Reading a nanobody's grip on an arginine-rich helix, one swap at a time

Let's begin with Phe18 of the target, a greasy aromatic residue with arginines for neighbors. It sits in a helix, with Arg13, Arg14 and Arg15 just before it, and Phe22 and Leu26 following at helix-turn spacing. So a binder here meets two surfaces at once: an oily strip and a patch of positive charge.

The target is a DNA-binding protein from Frankia, and the sequence we work with may be one domain of it. Everything I describe, structures and outcomes alike, is computed; nothing has been measured at the bench.

The target sequence is: MRGVDTSVLGSGRRRAQFLTDFGRGLAQSRGKDKQALAVLREAERLAPELVRTHPLVRETVAVMLQRARANVGGRDLRGLAYRMGIA

The binder is a nanobody, a single antibody domain that makes contact mainly through three loops, CDR1, CDR2 and CDR3. Numbering simply counts along each chain. The starting binder is: QVQLAESGGGLVQAGGSLRLSCAASGRLSSFHIMGWFRQAPGKERDFVAGIFWREDETYYADSVKGRFTITRDNYKNTLYLQMDSLKPEDTAVYYCKGLLRRPGDDDDGVVWGQGTLVTVSS

The two are predicted to dock like this:
């Protein structure tokens, strides 16, 4: 009741942080870019600003874009990259 | 409320081996994802190895591929990290962490232990 409660905005922060760490690790594994993207998209859903501005996540997505030119993650990956300002 | 406890850390010479254990107070099948992370002094937390629990699919950071192996023992309710060919840059506090399939009311569904120190001397 008293003012805007911003504590709700932080409730998913720890979960998003776990998912970004794990998703970056998945992206280092051969053949797991779809799973990595799914995990990173979920992290973005929970904490958009944390994920979109994260330097290491941005690096990871950039590498994934380089690999995905013909056959993996198409629209979803490009959408995430666009929202992060790198595509 | 599930708790995780790491053990097996210690001091080891470069080239040596250690096995870390992560024991759970509740069923590990409650986890969607589990993994090992590490944090060296003054550094950010780093992914080491992980597993999608139901699928039994394992994943490794490039820096540890071929040297580290994550395994599980459902009967003992324990996650392991076998670390071989250890290097000084592997020195860190190692954390076992998990993401529950359904978050509890109080904790976002993230569970981690207190960490175990691994020191690799040259």
């Amino acid at each position: 009741m008293r003012g805007v409660d911003t504590s709700v905005l932080g409730s998913g922060r720890r979960r998003a942080q776990f998912l970004t760490d794990f998703g970056r690790g998945l992206a280092q594994s051969r053949g797991k870019d779809k799973q990595a993207l799914a995990v990173l998209r979920e992290a973005e859903r929970l904490a958009p600003e944390l994920v979109r501005t994260h330097p290491l996540v941005r690096e990871t997505v950039a590498v994934m874009l380089q690999r995905a030119r013909a056959n993996v993650g198409g629209r979803d990956l490009r959408g995430l990259a666009y929202r992060m300002g790198i595509a | 409320q599930v708790q995780l406890a790491e053990s097996g850390g210690g001091l080891v010479q470069a080239g040596g081996s250690l096995r870390l254990s992560c024991a759970a107070s509740g069923r590990l099948s409650s986890f969607h994802i589990m993994g090992w992370f590490r944090q060296a002094p003054g550094k950010e937390r780093d992914f080491v190895a992980g597993i999608f629990w139901r699928e039994d699919e394992t994943y490794y950071a490039d820096s540890v591929k071929g040297r580290f192996t994550i395994t599980r023992d459902n009967y003992k309710n324990t996650l392991y990290l076998q670390m071989d060919s250890l290097k000084p840059e592997d020195t860190a506090v190692y954390y076992c962490k998990g993401l529950l399939r359904r978050p509890g009311d109080d904790d976002d569904g993230v569970v981690w232990g207190q960490g175990t120190l691994v020191t690799v001397s040259s």

In its modelled complex, binder residues Ile33, Phe37, Leu99 and Val110 rest against Phe18. Phe52 and Tyr59, both in CDR2, reach Leu26. The CDR3 residue Asp108 sits by Ser11 and uses its backbone to hydrogen-bond Arg15. This is our first parent sequence. Each mutant is compared with the current parent, and replaces it only if it is predicted to be better.

The first mutant carries two swaps, Ile33Phe in CDR1 and Leu99Trp in CDR3. Together they are expected to hurt badly, and the parent stays. Ile33 lies against target Phe18 and Phe22, while Leu99 touches Arg15, Phe18 and Leu19. With the larger aromatics, the model finds no placement it trusts. Perhaps the added bulk crowds the oily strip, though the pair can't tell us which swap matters more.

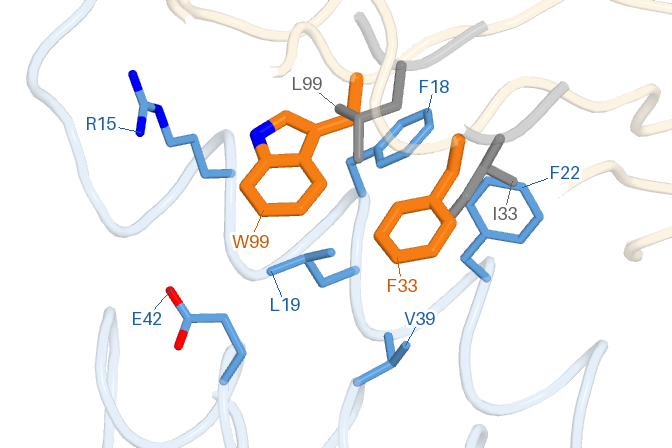
Ile33Phe and Leu99Trp near target Arg15, Phe18, Leu19 and Phe22; old side chains are gray, new ones orange, target residues blue. Only one of the repeated predictions is pictured each time, with dashes for its possible hydrogen bonds; the description keeps to bonds found in a majority of the models.

Next comes a single swap in CDR2, Gly50Asp. It is expected to hurt, and by a large margin, so the parent is unchanged. Gly50 makes only slight contact with target Phe22, and the mutant yields no dependable pose. A likely reason is that aspartate brings a negative charge close to an oily aromatic ring that offers it no partner.

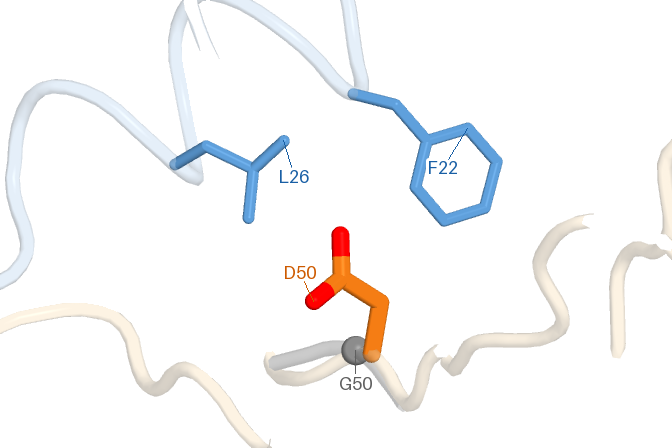
Gly50Asp, with target Phe22 and Leu26.

Now Tyr59Phe, at the far end of CDR2. This swap is expected to help, and the mutant becomes the new parent sequence. Tyr59 lies on target Leu26 and Lys32; Phe59 keeps both and adds Phe22. The swap removes one hydroxyl and leaves the ring, which plausibly suits a more oily setting.

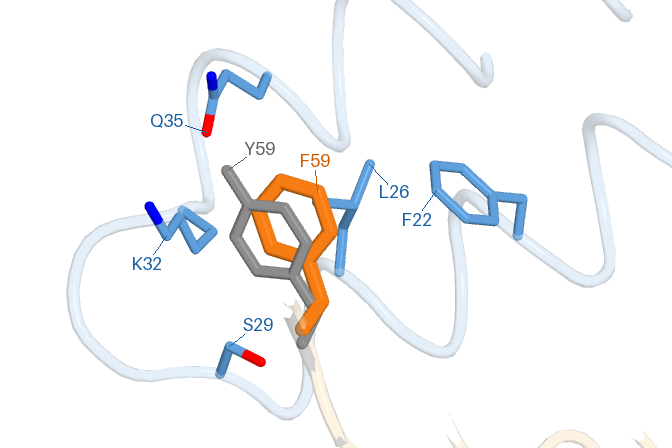
Tyr59Phe beside target Phe22, Leu26, Ser29, Lys32 and Gln35.

From that parent, the next mutant combines Ile33Val in CDR1 with Lys97Tyr and Arg101Gly in CDR3. The combination is expected to hurt badly, and we don't keep it. Ile33 covers Phe18 and Phe22, Lys97 brushes Phe18, and Arg101 grazes Arg15. No trustworthy pose emerges, so the contacts can't say which of the three is responsible.

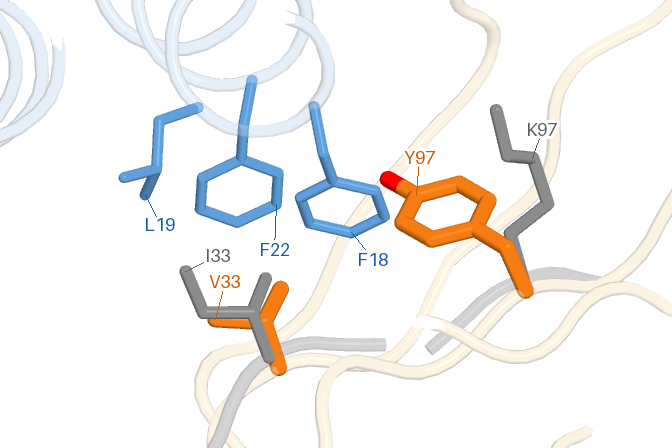
Ile33Val and Lys97Tyr laid onto the earlier design's pose, near target Phe18, Leu19 and Phe22.

Another triple follows: Phe52Trp and Thr58Glu in CDR2, with Asp108Glu in CDR3. Here the prediction is for little difference either way, and the parent stays. Trp52 holds on to target Leu26 and Val39 and gains a hydrogen bond to Gln35. Glu58 stays at the margin of Lys32, as Thr58 does. Glu108 keeps the backbone bond to Arg15, while its side chain now hydrogen-bonds the target's backbone from Gly12 to Arg15. These gains look attractive, yet they bring no predicted benefit, and the contacts don't explain why.

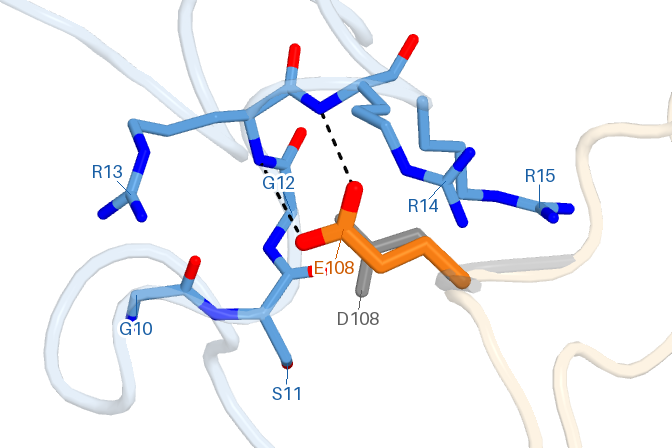
Asp108Glu among target Gly10, Ser11, Gly12, Arg13, Arg14 and Arg15.

Back to position 59, this time with Phe59Leu. The swap is expected to hurt, and the parent keeps its phenylalanine. Phe59 covers Phe22, Leu26 and Lys32 of the target, whereas the leucine version gives no reliable pose. Leucine is oily too, but it is smaller and lacks the flat ring, so the loss may come from reduced coverage.

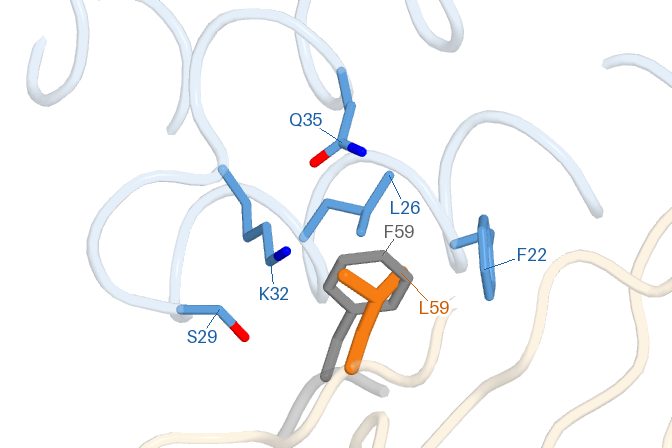
Phe59Leu, with target Phe22, Leu26, Ser29, Lys32 and Gln35.

Three CDR2 swaps come next: Ile51Arg, Phe52Ala and Glu57Asp. As a set they are expected to hurt, so the parent carries on. Ala52 loses Phe52's contact with target Leu26 and Val39. Asp57, one carbon shorter than glutamate, gives up the salt bridge to Lys32 and the hydrogen bond to Gln35. Arg51 finds no lasting partner. Lost oily surface and a lost charge pair both fit the result, but we can't weigh them separately.

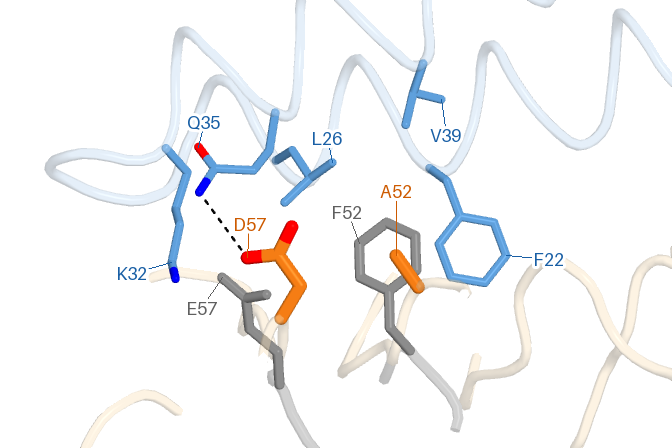
Phe52Ala and Glu57Asp, facing target Phe22, Leu26, Lys32, Gln35 and Val39.

The following mutant pairs Met34Glu in CDR1 with Asp108Glu in CDR3. It is expected to hurt badly and is set aside. Met34 lightly touches target Phe22, and Asp108 sits over Ser11 and Arg14. The model no longer offers a pose to trust. Since Asp108Glu has already appeared in a mutant that held level, suspicion leans toward the new charge at position 34, but no mutant tests that swap alone.

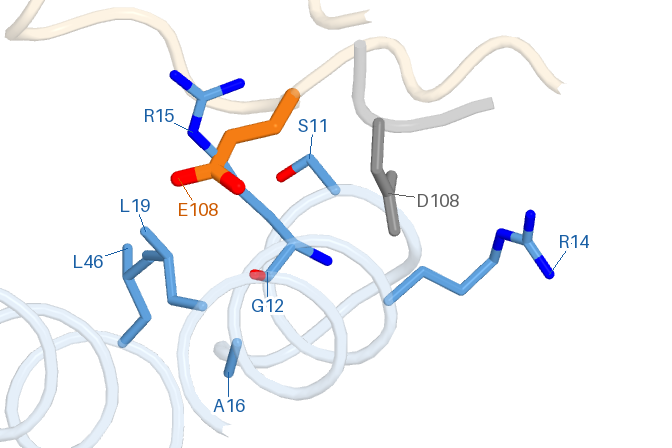
Asp108Glu laid onto the earlier design's pose, with target Ser11, Gly12, Arg14 and Arg15 among the residues drawn.

Phe52Gln now stands by itself. The swap is expected to hurt, and the parent remains as it is. Phe52 rests on target Leu26 and Val39; Gln52 lets go of both and only skims Phe22. A polar side chain is probably a poor replacement for an aromatic one against these oily residues.

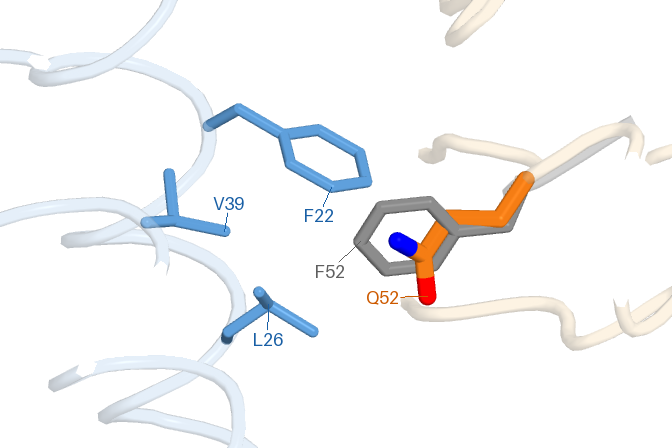
Phe52Gln near target Phe22, Leu26 and Val39.

Then Arg102Phe, in CDR3. Little change is expected, and the parent stays. Neither the arginine nor the phenylalanine makes a lasting contact with the target, which fits a flat result: this side chain seems to point away from the action.

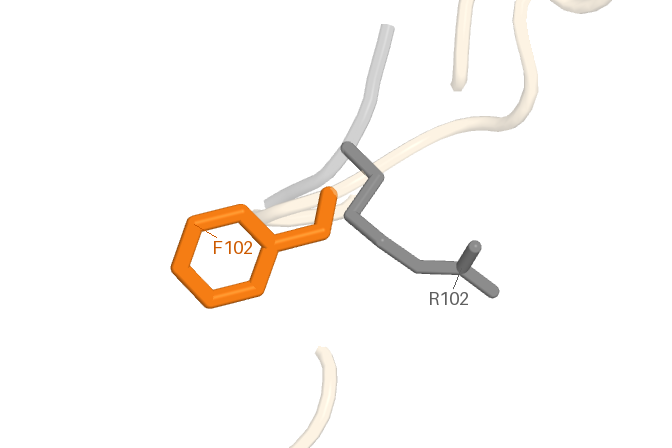
Arg102Phe, with no target residue close enough to be drawn.

Two neighboring CDR3 swaps arrive together, Asp108Glu and Val110Glu. The pair is expected to help, and it gives us a new parent sequence. Glu108 forms a salt bridge with target Arg14, and Glu110 forms salt bridges with Arg14 and Arg15 while still touching Phe18. There is a cost: Ile33 and Leu99 lose Phe18, and Phe47 loses Phe22, though Trp112 now reaches Phe18. Negative charge facing arginines is a reasonable explanation, but the credit belongs to the pair.

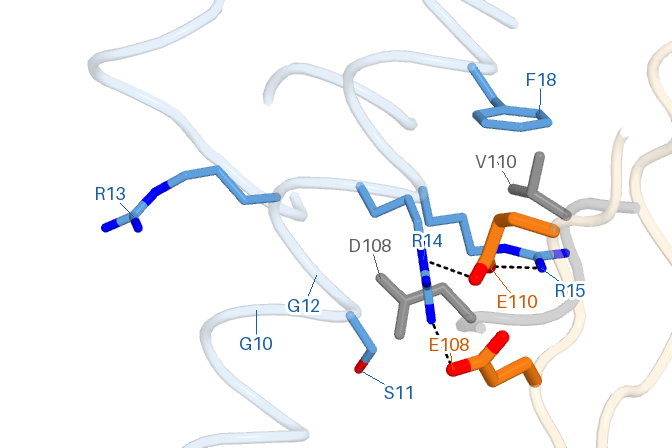
Asp108Glu and Val110Glu around target Gly12, Arg13, Arg14, Arg15 and Phe18.

With that parent in hand, we try Glu57Leu in CDR2 and Glu108Tyr in CDR3. The outcome is expected to be much worse, so neither is carried forward. Leu57 loses the salt bridge to Lys32 and the bond to Gln35. Tyr108 loses the salt bridge to Arg14 and merely grazes Arg15. Trp112 also slips off Phe18. Both swaps remove a negative charge that faces a positive one, which likely contributes.

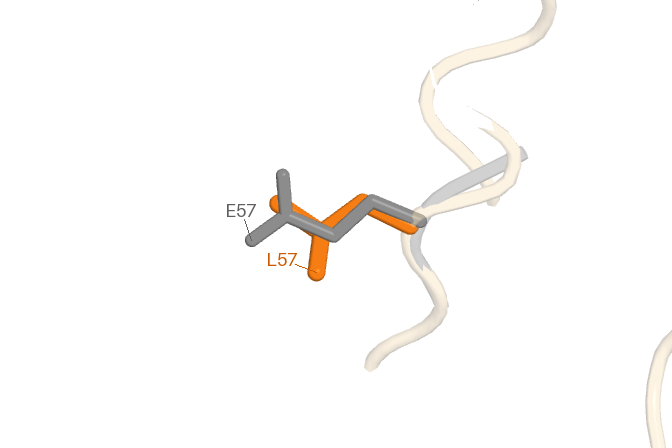
Glu57Leu, with the old binder laid onto the new pose and no target residue close enough to be drawn.

The next triple is Ile33Thr and Gly35Glu in CDR1, plus Leu99Ile in CDR3. It is expected to hurt badly, and the parent holds. Ile33 lies on target Phe22, Gly35 just meets that same ring, and Leu99 touches Arg15 and Leu19. No firm pose survives. Threonine is more polar than isoleucine and Glu35 adds charge near Phe22, so either could be at fault; the mutant doesn't separate them from Leu99Ile.

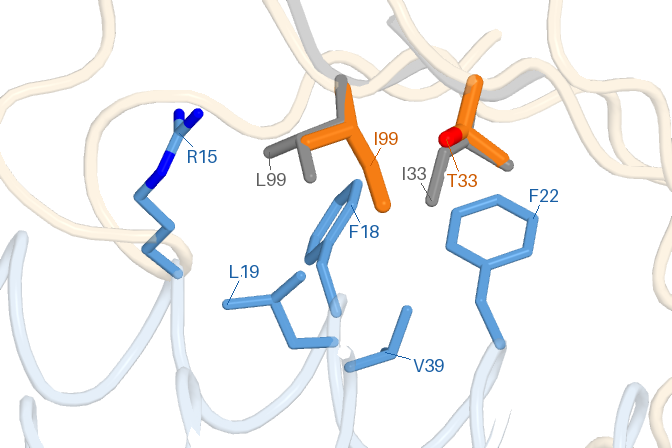
Ile33Thr and Leu99Ile laid onto the earlier design's pose, near target Arg15, Phe18, Leu19, Phe22 and Val39.

Here is Phe59Tyr in CDR2, joined by Leu100Tyr and Gly109Lys in CDR3. The three are expected to hurt, again severely, and we leave them behind. Phe59 covers Phe22, Gly25 and Leu26; Leu100 holds Arg15 through its backbone; Gly109 lightly touches Arg15. The mutant has no pose we can read. Lys109 would bring positive charge toward an arginine, one plausible problem among three changes.

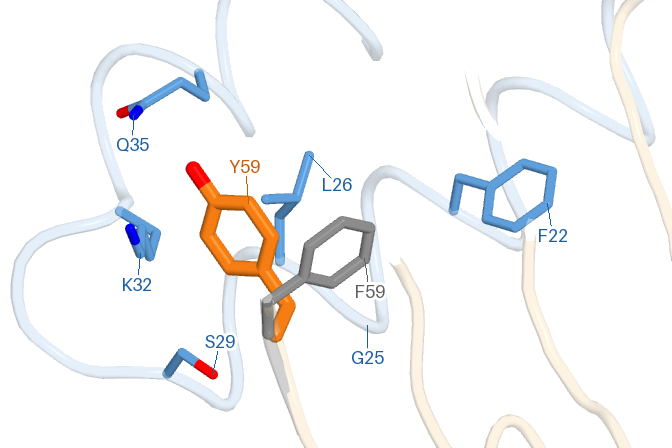
Phe59Tyr laid onto the earlier design's pose, with target Phe22, Gly25, Leu26, Lys32 and Gln35.

Phe52Leu is tested alone. It is expected to make little difference, and the parent keeps Phe52. Leucine trades the contact with target Leu26 for one with Gln35. Elsewhere, Glu108 gains a hydrogen bond to the backbone of Gly12, while Glu110 loses Arg15. Leucine is still oily, which may be why the site tolerates it, with gains and losses roughly balancing.

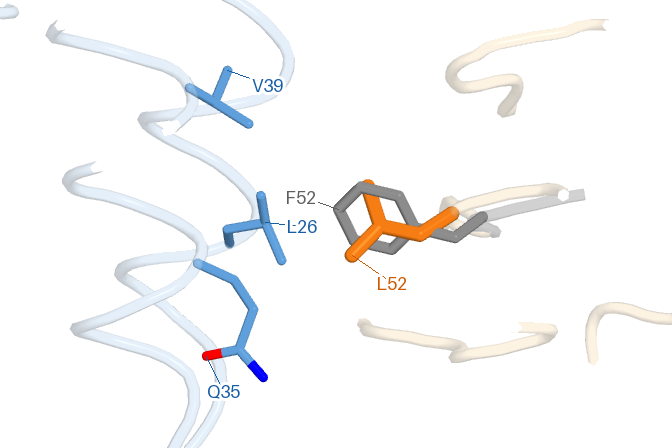
Phe52Leu beside target Leu26, Gln35 and Val39.

Leu100Gln is another single swap, in CDR3. It is expected to hurt, so Leu100 stays. The backbone hydrogen bond to target Arg15 survives, so the direct contact doesn't account for the drop. What disappears lies nearby: Glu110's salt bridge to Arg14 and Trp112's contact with Phe18. Perhaps the polar side chain unsettles the loop.

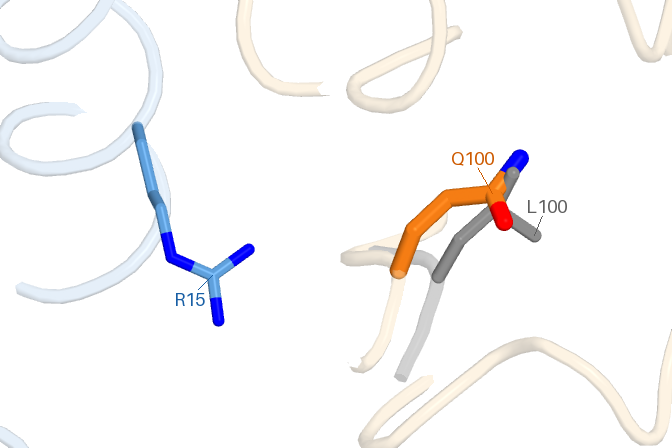
Leu100Gln, with target Arg15.

Now Leu100Gln returns alongside Phe52Met in CDR2 and Glu108Ile in CDR3. The combination is expected to hurt badly, and the parent is untouched. Phe52 rests on target Leu26, Leu100 bonds Arg15 through its backbone, and Glu108 pairs with Arg14. None of this can be traced in the mutant, which lacks a credible pose. Isoleucine can't replace glutamate's charge, but the three effects remain tangled.

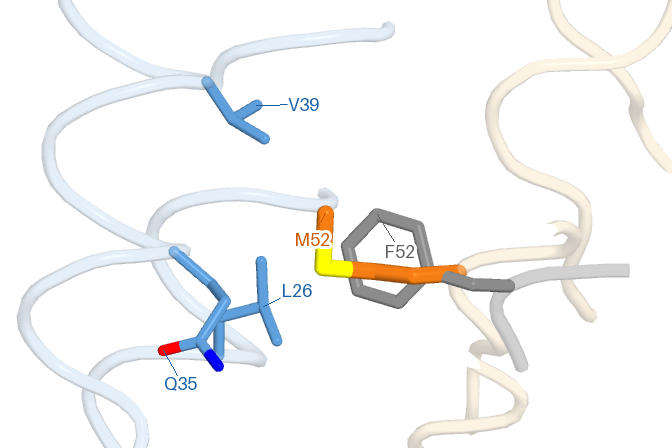
Phe52Met near target Leu26, Gln35 and Val39.

Three CDR3 swaps follow: Leu99Ile, Gly104Thr and Glu110Val. They are expected to help as a group, and this mutant becomes the parent sequence. Ile99 touches Phe18, Leu19 and Phe22, where Leu99 had Arg15 and Leu19. Val110 gives up the salt bridges but still covers Arg14, Arg15 and Phe18. Thr104, like Gly104, has no lasting contact. Glu108 adds a hydrogen bond to Gly12's backbone. Better oily coverage of the phenylalanines may outweigh the lost charge pairs, though the swaps aren't separated.

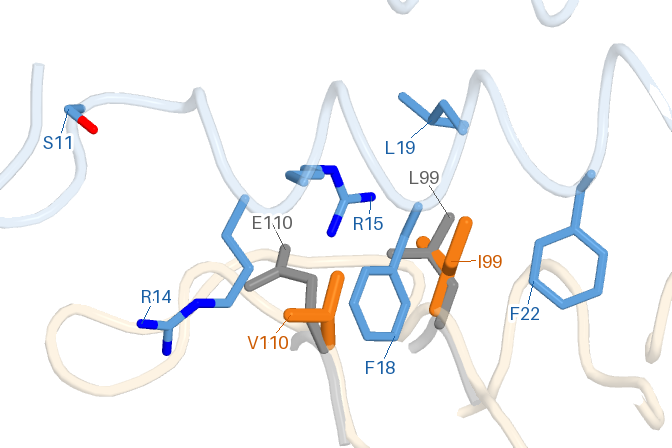
Leu99Ile and Glu110Val around target Arg14, Arg15, Phe18, Leu19 and Phe22.

Against this parent we set Phe52Val and Phe59Tyr in CDR2, with Leu100Glu in CDR3. The trio is expected to hurt badly and isn't kept. Val52 drops Leu26, Gln35 and Val39 for a glancing touch on Phe22. Tyr59 and the backbone of Glu100 keep their contacts. The whole pose shifts, however, and the salt bridges from Glu57 to Lys32 and from Lys97 to Asp21 vanish. Smaller oily coverage at 52 is one likely factor, not a proven sole cause.

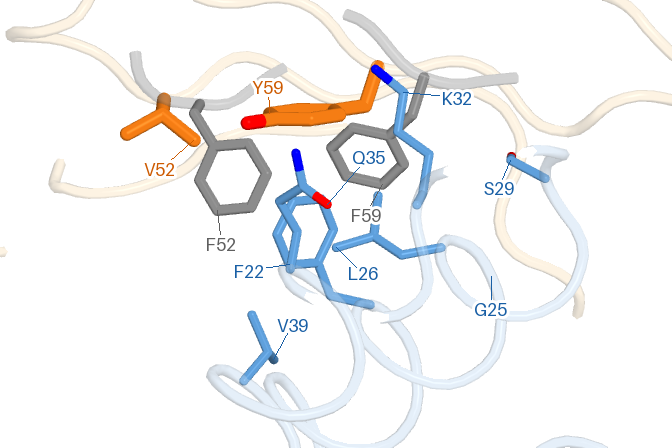
Phe52Val and Phe59Tyr, with target Phe22, Leu26, Lys32, Gln35 and Val39.

That leaves the parent with Phe59, Ile99, Thr104 and Glu108 as the overall best. It is expected to be far better than the starting binder, and its modelled interface earns moderate confidence. Its sequence is: QVQLAESGGGLVQAGGSLRLSCAASGRLSSFHIMGWFRQAPGKERDFVAGIFWREDETFYADSVKGRFTITRDNYKNTLYLQMDSLKPEDTAVYYCKGILRRPTDDDEGVVWGQGTLVTVSS

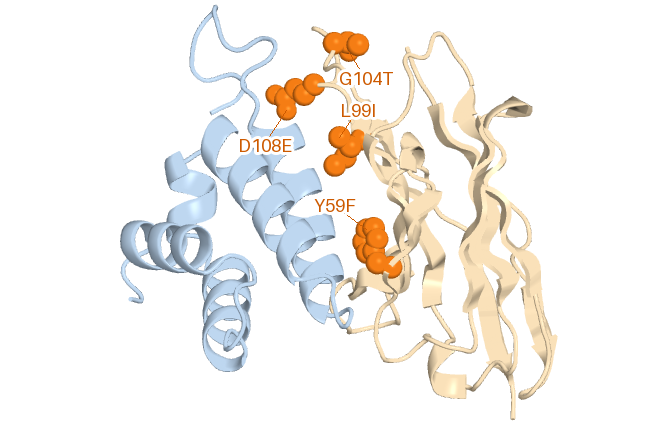
The whole final complex, target pale blue and binder pale orange, with side chains that differ from the start as orange spheres.

So what does this target want from a binder? The predictions favor oily side chains over the strip formed by Phe18, Phe22 and Leu26. At position 59, phenylalanine is the best choice seen: leucine alone is worse, and tyrosine returns only in losing combinations. Position 52 favors a large oily residue. Leucine holds level alone and tryptophan does so in company, while glutamine falls behind. At 99, isoleucine belongs to the best design, but it also appears in a failed triple, so its own value is unsettled. Ile33 is worth keeping, since every replacement sits in a losing mutant, though never alone.

For the charged patches, the predictions favor Glu57 opposite Lys32 and an acidic residue at 108 near Arg14 and Arg15. Glutamate at 108 is in the best design, without proof that it beats aspartate by itself. Position 110 accepts valine or glutamate, depending on its company. Lys97 pairs with Asp21 in the best model and is sensibly left alone.

As for what to avoid, keep aspartate out of position 50, and be wary of acidic swaps at 34 and 35, close to Phe22. Keep Leu100 as well: glutamine there is predicted to hurt even with the backbone bond intact. Arg102, by contrast, looks free to vary. The broad lesson is to match oil with oil and charge with opposite charge, and to remember that a contact that looks good in a model doesn't always bring a better prediction.